The starting design was a 65-residue minibinder that lay with its first helix across a β-sheet of the target, small ribosomal subunit protein bS6 from the Parcubacteria group.

Target sequence: MDDETKLYEIGYLLLPMLSEESVPAEMEAIRGIVEKQGGVIESAEVPKSRPLAYPISKKIANKRQEFTQAYFGFIQFKVISEVVPSIKSEIEKLDNILRMMLVETVKVVPVVRRIPTPQIDTELKPESVKDVSKESKTVEPLTSEQIDKEVEGLIAEVL

Starting sequence: SRYIWVPVTVINKKDYEIYATAFMDVDDEQDAAMLVNYLRLRYGISERVADELYRYLLEVLEENQ

Modelled complex:
Amino acid sequence: MDDETKLYEIGYLLLPMLSEESVPAEMEAIRGIVEKQGGVIESAEVPKSRPLAYPISKKIANKRQEFTQAYFGFIQFKVISEVVPSIKSEIEKLDNILRMMLVETVKVVPVVRRIPTPQIDTELKPESVKDVSKESKTVEPLTSEQIDKEVEGLIAEVL
Amino acid sequence: SRYIWVPVTVINKKDYEIYATAFMDVDDEQDAAMLVNYLRLRYGISERVADELYRYLLEVLEENQ
Repeated sequence: MDDETKLYEIGYLLLPMLSEESVPAEMEAIRGIVEKQGGVIESAEVPKSRPLAYPISKKIANKRQEFTQAYFGFIQFKVISEVVPSIKSEIEKLDNILRMMLVETVKVVPVVRRIPTPQIDTELKPESVKDVSKESKTVEPLTSEQIDKEVEGLIAEVL
Repeated sequence: SRYIWVPVTVINKKDYEIYATAFMDVDDEQDAAMLVNYLRLRYGISERVADELYRYLLEVLEENQ
């Protein structure tokens, strides 16, 4: 039941008005927070300016601003799980963070899996499927030939 | 604080499937946007997959009513 070291990743966005010259210092501040808490950096990348697929807003100087561009970086590290909330909290306090997210990453696992299709209902045993999954009601219309082709395409894109 | 586990499975084109479970605080559209932006920028999911995932996340948020 004790904490074990796990692999985490933080993806983060920095405000786009930062000069490119100041970006490495922001990365180093984030790295410092992780290392101070005993984290071991496995991978990191200097943030680069990137367009955003979806706007992200932040309140700055009492005004909400929307951003469609930001510096994107990530930092992947191993640490005992109990300090992760503290690491997250400290990074979130940095003034130039537009937004961030924390994920727990696992090593690649060779698995055989079924294909999750978000808009298709898999009615293999429809005892209570209709109540459980509202988005899945269209599986039956697909022909057997198209199931393999559409599913393979959606696996690569949906997942 | 409220956390919603949003299982996100990312399939690379390599010989293995990569599973990543995002554990994030998804309270609103901004959280969903951040997750999808991250998957686009970090793992290169297609625009079509990103759009479908985004719509799904918004539906999940509404179903928490």

On that helix, Met34, Leu35, Tyr38 and Leu41 covered a largely nonpolar target surface that included Leu13, Phe72, Met101 and Val103. Binder Asp31 and Arg42 formed salt bridges with target Arg99 and Glu9, respectively, and binder Asn37 hydrogen-bonded to the target backbone at Ala53 and Tyr54. All structures and outcomes came from prediction, and none was confirmed by experiment. Each mutant was built on and compared with the working design, initially this starting sequence.

The substitutions I11V and V49T altered residues in the binder's first strand and second helix, neither in steady contact with the target. Predicted binding was essentially unchanged. The binder shifted, but neither new side chain found a partner.

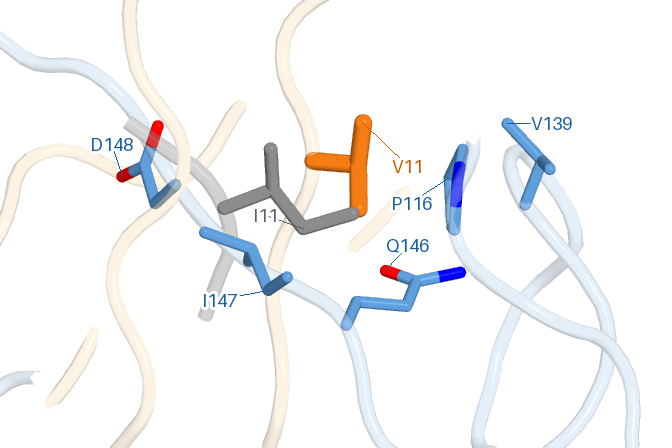
I11V near target Val139, Gln146 and Ile147, with the earlier binder overlaid on the new pose (old side chain gray, new orange, target residues blue). Only one of the repeated predictions is pictured each time, with dashes for its possible hydrogen bonds; the text follows the consensus of the predictions, so the two can differ.

E17R and Y43E replaced residues that only grazed target Arg113 and Glu9, respectively. The mutant scored about level with the working design. Neither replacement kept a steady contact, suggesting that the original ones had contributed little.

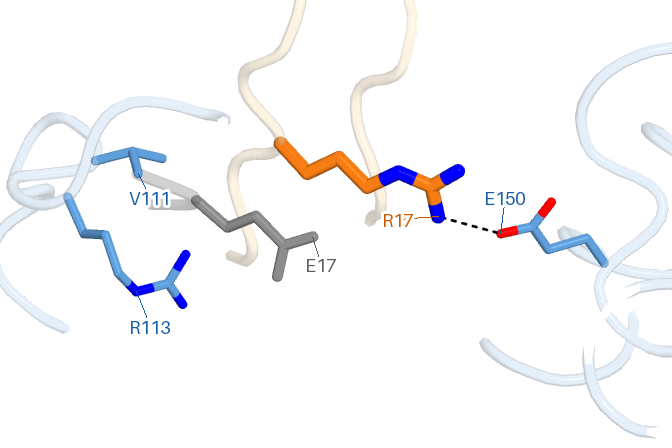
E17R with target Val111, Arg113 and Glu150.

L41K changed a leucine resting on target Arg50 and Phe72, and Y54I changed the binder tyrosine that lay against the target's own Tyr54. The pair came out behind in the prediction. Both replacements kept those partners, and Lys41 added a hydrogen bond to the backbone of target Pro51, but binder Arg42 left target Phe72. A positive charge beside target Arg50, or the loss of an aromatic ring, could have been responsible.

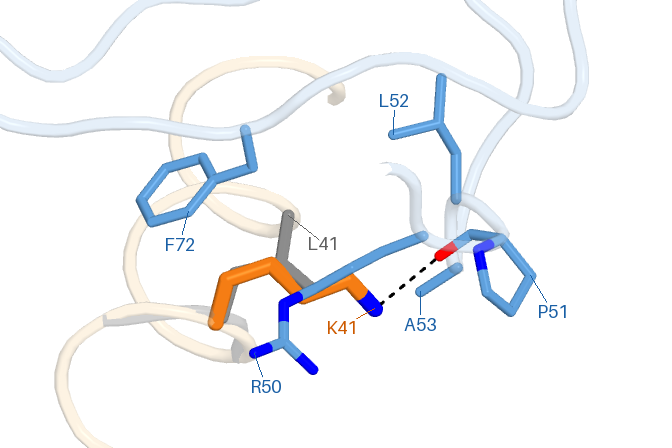
L41K among target Arg50, Pro51 and Phe72, with the earlier binder overlaid.

R42V removed the arginine that paired with target Glu9 and lay on Phe72 and Phe74, while Y54V changed the partner of target Tyr54. Predicted binding was far weaker. The binder could not be placed with confidence, so no new contacts could be assigned. Losing both the charge and the reach of arginine was a plausible cause, although the two substitutions were not separated.

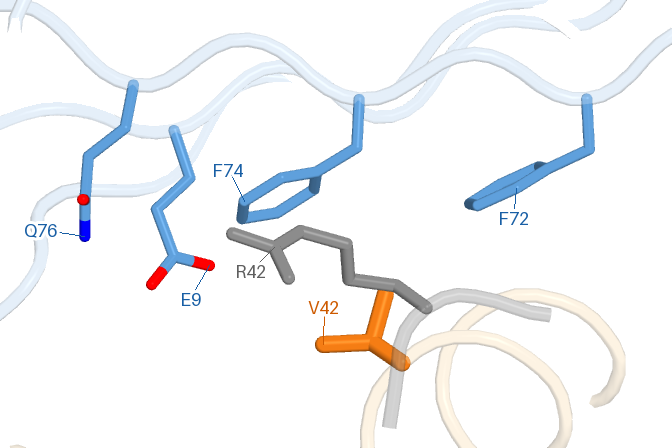
R42V with target Glu9, Phe72 and Phe74.

Q30E, L41E and V49I came together. Binder Gln30 had touched target Ile56 and Ser57, Leu41 had met target Arg50 and Phe72, and Val49 had been free. This mutant scored below the working design. Glu30 hydrogen-bonded to target Ser57, Glu41 paired with target Arg50 and Ile49 reached target Val151, yet binder Arg42 again lost target Phe72. The new salt bridge may not have repaid the cost of placing a charge against that ring.

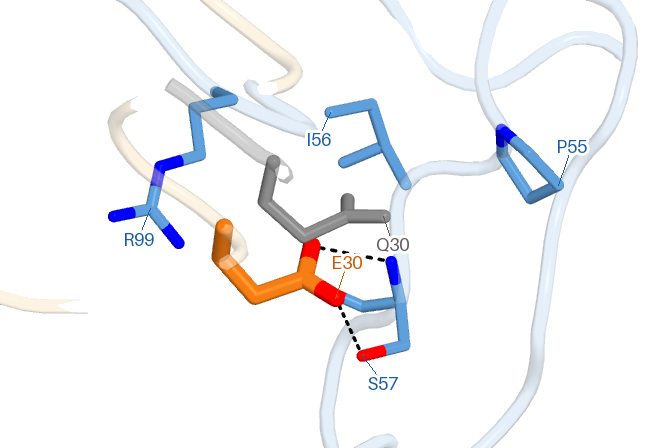
Q30E beside target Ile56, Ser57 and Arg99.

L41F put a ring in place of the leucine on target Arg50 and Phe72, and E52W changed a residue with no steady partner. The prediction hardly moved. Phe41 retained both contacts and added target Leu52, while Trp52 stayed unengaged. Set beside the lysine and glutamate mutants, this suggested that position 41 preferred a nonpolar side chain, with some latitude in size.

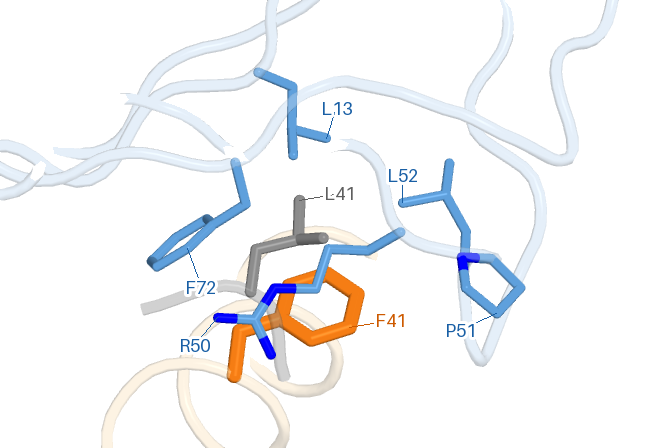
L41F with target Arg50, Leu52 and Phe72.

M34I replaced the methionine nestled among target Leu13, Arg99, Met100 and Met101. It was accompanied by V10W, at a noncontacting site, and Y54M, opposite target Tyr54. Weaker binding was predicted. Ile34 touched only target Arg99, whereas Met54 kept its partner and Trp10 found none. The shorter, branched isoleucine probably could not fill the space that methionine had occupied.

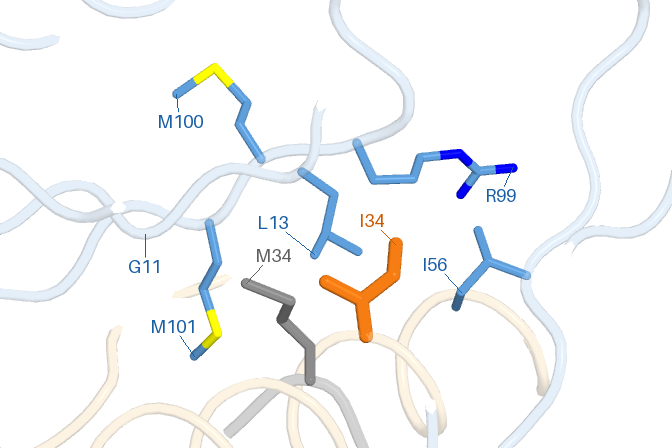
M34I among target Leu13, Arg99, Met100 and Met101.

I11E, D31S and R40H altered, in turn, a free residue, the salt-bridge partner of target Arg99 and a residue brushing target Ala53. The mutant came out roughly even in the prediction. Glu11 remained free, Ser31 only skimmed target Arg99, and His40 settled on target Ala53. The salt bridge thus appeared dispensable, unless the histidine had compensated for it.

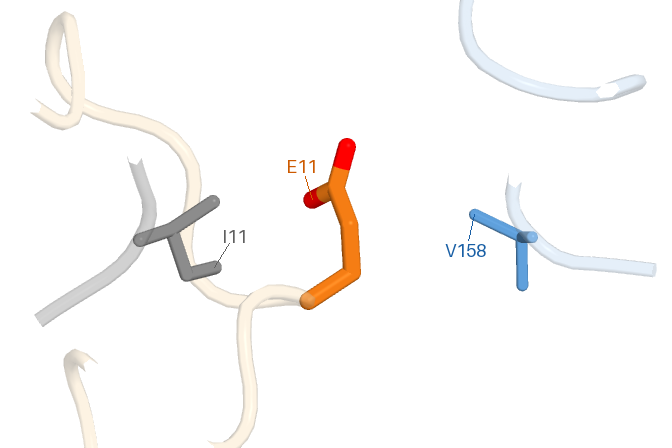
I11E with target Val158, the earlier binder overlaid on the new pose.

R48L and V49E changed neighbors on the second helix that had no lasting contact with the target. Predicted binding stayed much the same. Both new residues also remained unengaged, which probably explained the tolerance.

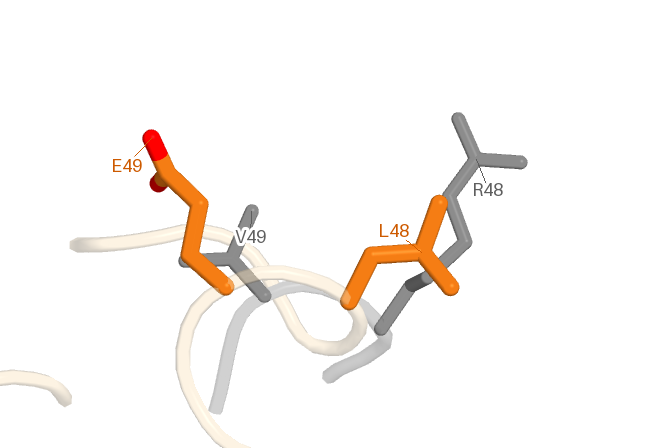
V49E and R48L with the earlier binder overlaid and no target residue near enough to draw.

T9I, E17Y and R42F replaced a free threonine, the glutamate grazing target Arg113, and the arginine on target Glu9, Phe72 and Phe74. The combination scored below the working design. Phe42 kept both aromatic partners but lost target Glu9, Ile9 gained target Val151 and Leu154, and Tyr17 made only glancing contacts. As with R42V, the result was consistent with a need for the salt bridge, which added nonpolar contact did not seem to replace.

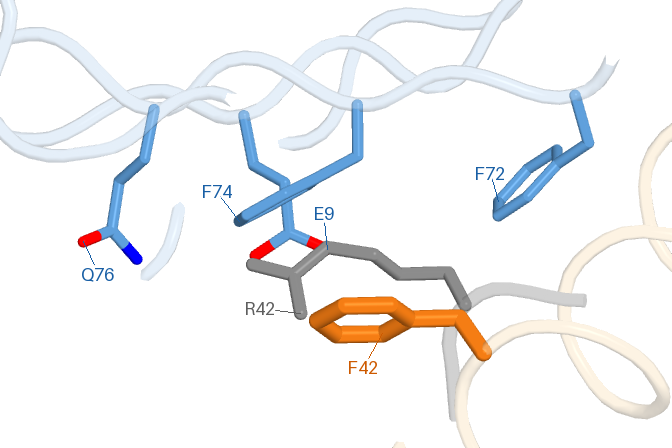
R42F beside target Glu9, Phe72 and Phe74.

M34D changed the methionine on target Leu13 and Arg99 to Met101, alongside I11T and R48M at noncontacting sites. In the prediction, this mutant came out behind. Thr11 and Met48 made no steady contacts, and Asp34 traded the methionine's packing for a salt bridge to target Arg99. Binder Asp31 lost its own bridge, and binder Gln30 and Asn37 also lost contacts. Both replacements at position 34 therefore pointed to the value of a long nonpolar side chain.

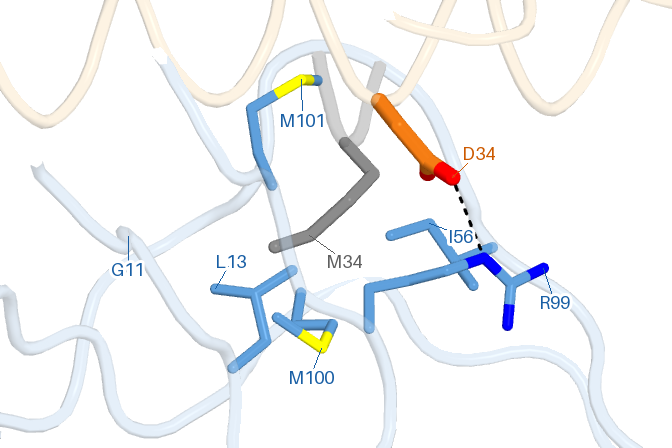
M34D with target Leu13, Arg99 and Met101.

P7R, T21I and A22E fell in the binder's two strands, and of the old residues only Ala22 had touched the target, lightly, at Val103. Predicted binding was stronger, and the mutant became the working design. Ile21 lay on target Val103, Arg7 brushed target Ile155, and Glu22 formed a backbone hydrogen bond with target Glu104 despite their like charges. Binder Ile4, Val8 and Glu17 gained target Val158, Leu154 and Lys107, respectively. Recruiting the strands probably widened the interface, though no single substitution could be credited.

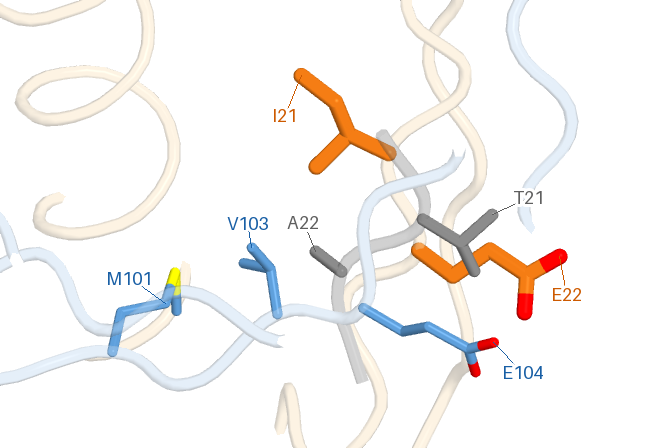
A22E and T21I with target Met101, Val103 and Glu104.

On this background, E17S removed a glutamate now paired with target Lys107, and V49Q replaced a valine that was still free. The mutant scored about the same as the working design. Ser17 scarcely reached target Lys107, while Gln49 met target Leu154 and binder Arg7 met target Glu157. Either the salt bridge mattered little or the added contacts offset its loss.

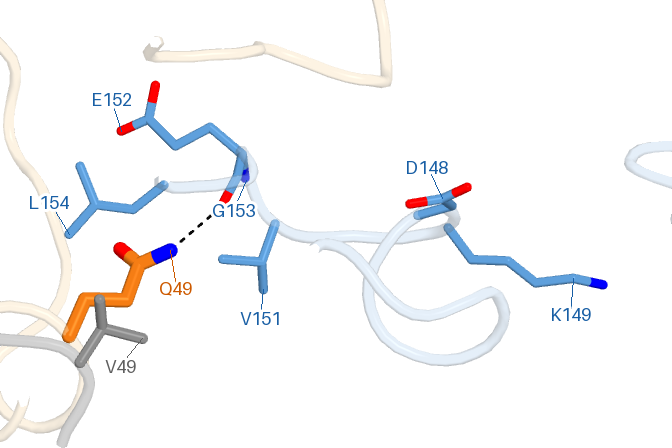
V49Q near target Val151, Glu152 and Leu154.

W5Y, I11T and E17K changed residues that had, respectively, rested on target Leu159, grazed Glu150 and paired with Lys107. Predicted binding weakened. Tyr5 and Lys17 made only faint contacts, although Thr11 reached target Leu142. Binder Ile4 and Val8 lost their packing, and binder Ile18 lost a backbone hydrogen bond to target Val108. Repulsion between Lys17 and target Lys107 may have contributed, as may the loosening of the first strand.

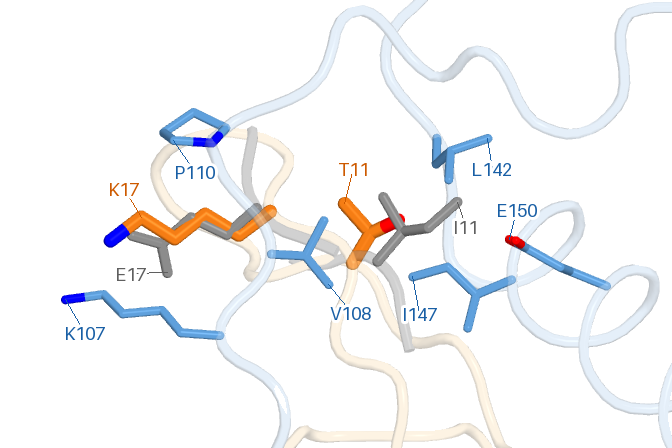
I11T and E17K with target Lys107, Val108, Leu142 and Glu150.

W5R replaced the tryptophan on target Leu159, and F23I replaced a phenylalanine on target Met101 and Val103. The mutant came out ahead in the prediction and was carried forward as the working design. Arg5 lay against target Leu159 and bonded to it backbone to backbone, while Ile23 paired with the backbone of target Glu104 and touched Val106. Binder Tyr19 and Ile21 gained backbone bonds to target Val109 and Val106, although binder Glu17 lost its salt bridge. More extensive strand pairing was the likely benefit, perhaps helped by isoleucine's preference for β-structure.

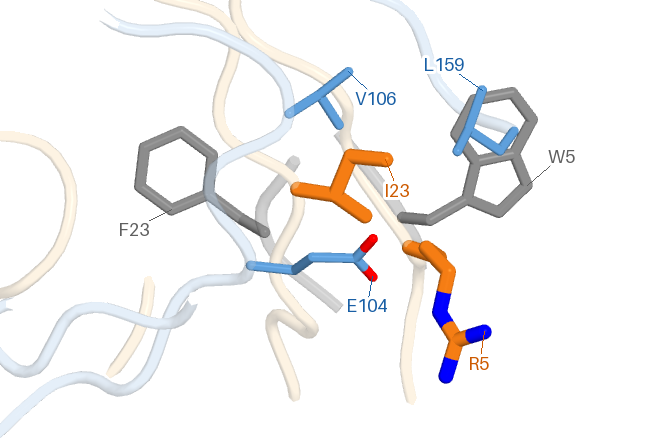
F23I and W5R with target Glu104, Val106 and Leu159, the earlier binder overlaid.

I21T and E22A restored two starting residues. Binder Ile21 had packed and paired with target Val106 and Lys107, and Glu22, close to target Glu9, had touched target Val103 and hydrogen-bonded to Thr105. The reversion scored below the working design. Thr21 kept only the backbone bond to target Val106, Ala22 kept only target Val103, and binder Tyr19 lost its bond to target Val109. One or both of the larger side chains apparently supported the strand pairing.

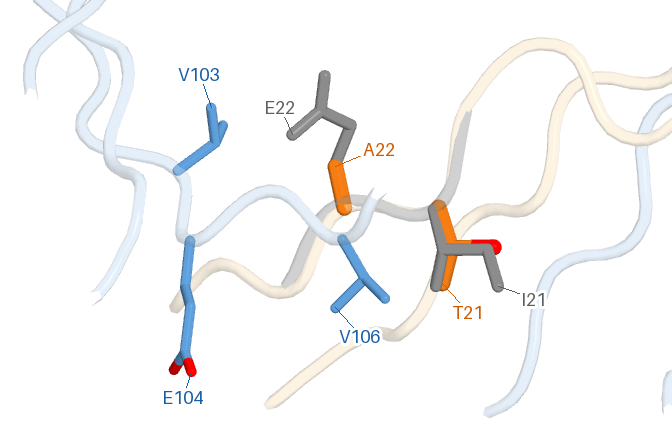
I21T and E22A with target Val103, Glu104 and Val106, the earlier binder overlaid.

The best design overall carried W5R, P7R, T21I, A22E and F23I. It scored far above the starting design, and its interface was predicted with confidence.

Final sequence: SRYIRVRVTVINKKDYEIYAIEIMDVDDEQDAAMLVNYLRLRYGISERVADELYRYLLEVLEENQ

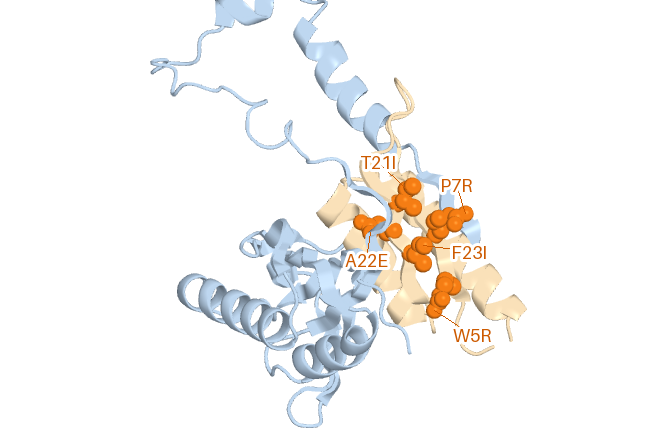
The final complex, with the target pale blue, the binder pale orange and side chains that differ from the start as orange spheres.

The predictions favored a binder that covered the target's sheet with a helix and paired with its strands through the backbone. On the helix, they favored a long nonpolar residue at 34 for target Leu13 and Met101, leucine or phenylalanine at 41 for target Phe72, and arginine at 42 for target Glu9 and the adjacent rings. Binder Asn37 and Tyr38 made extensive contacts but were never varied. Every mutant lacking binder Tyr54 fell behind, although each also altered a central helix contact.

In the binder's strands, the favored combination was Ile21, Glu22 and Ile23 along target Val103 to Lys107, with arginines at 5 and 7 beside target Leu159 and Glu157. Because substitutions always came in groups, these individual preferences remained inferences. The predictions disfavored mutants that shortened binder Met34, put a charge at 41, removed Arg42 or trimmed positions 21 and 22, even when new contacts appeared elsewhere.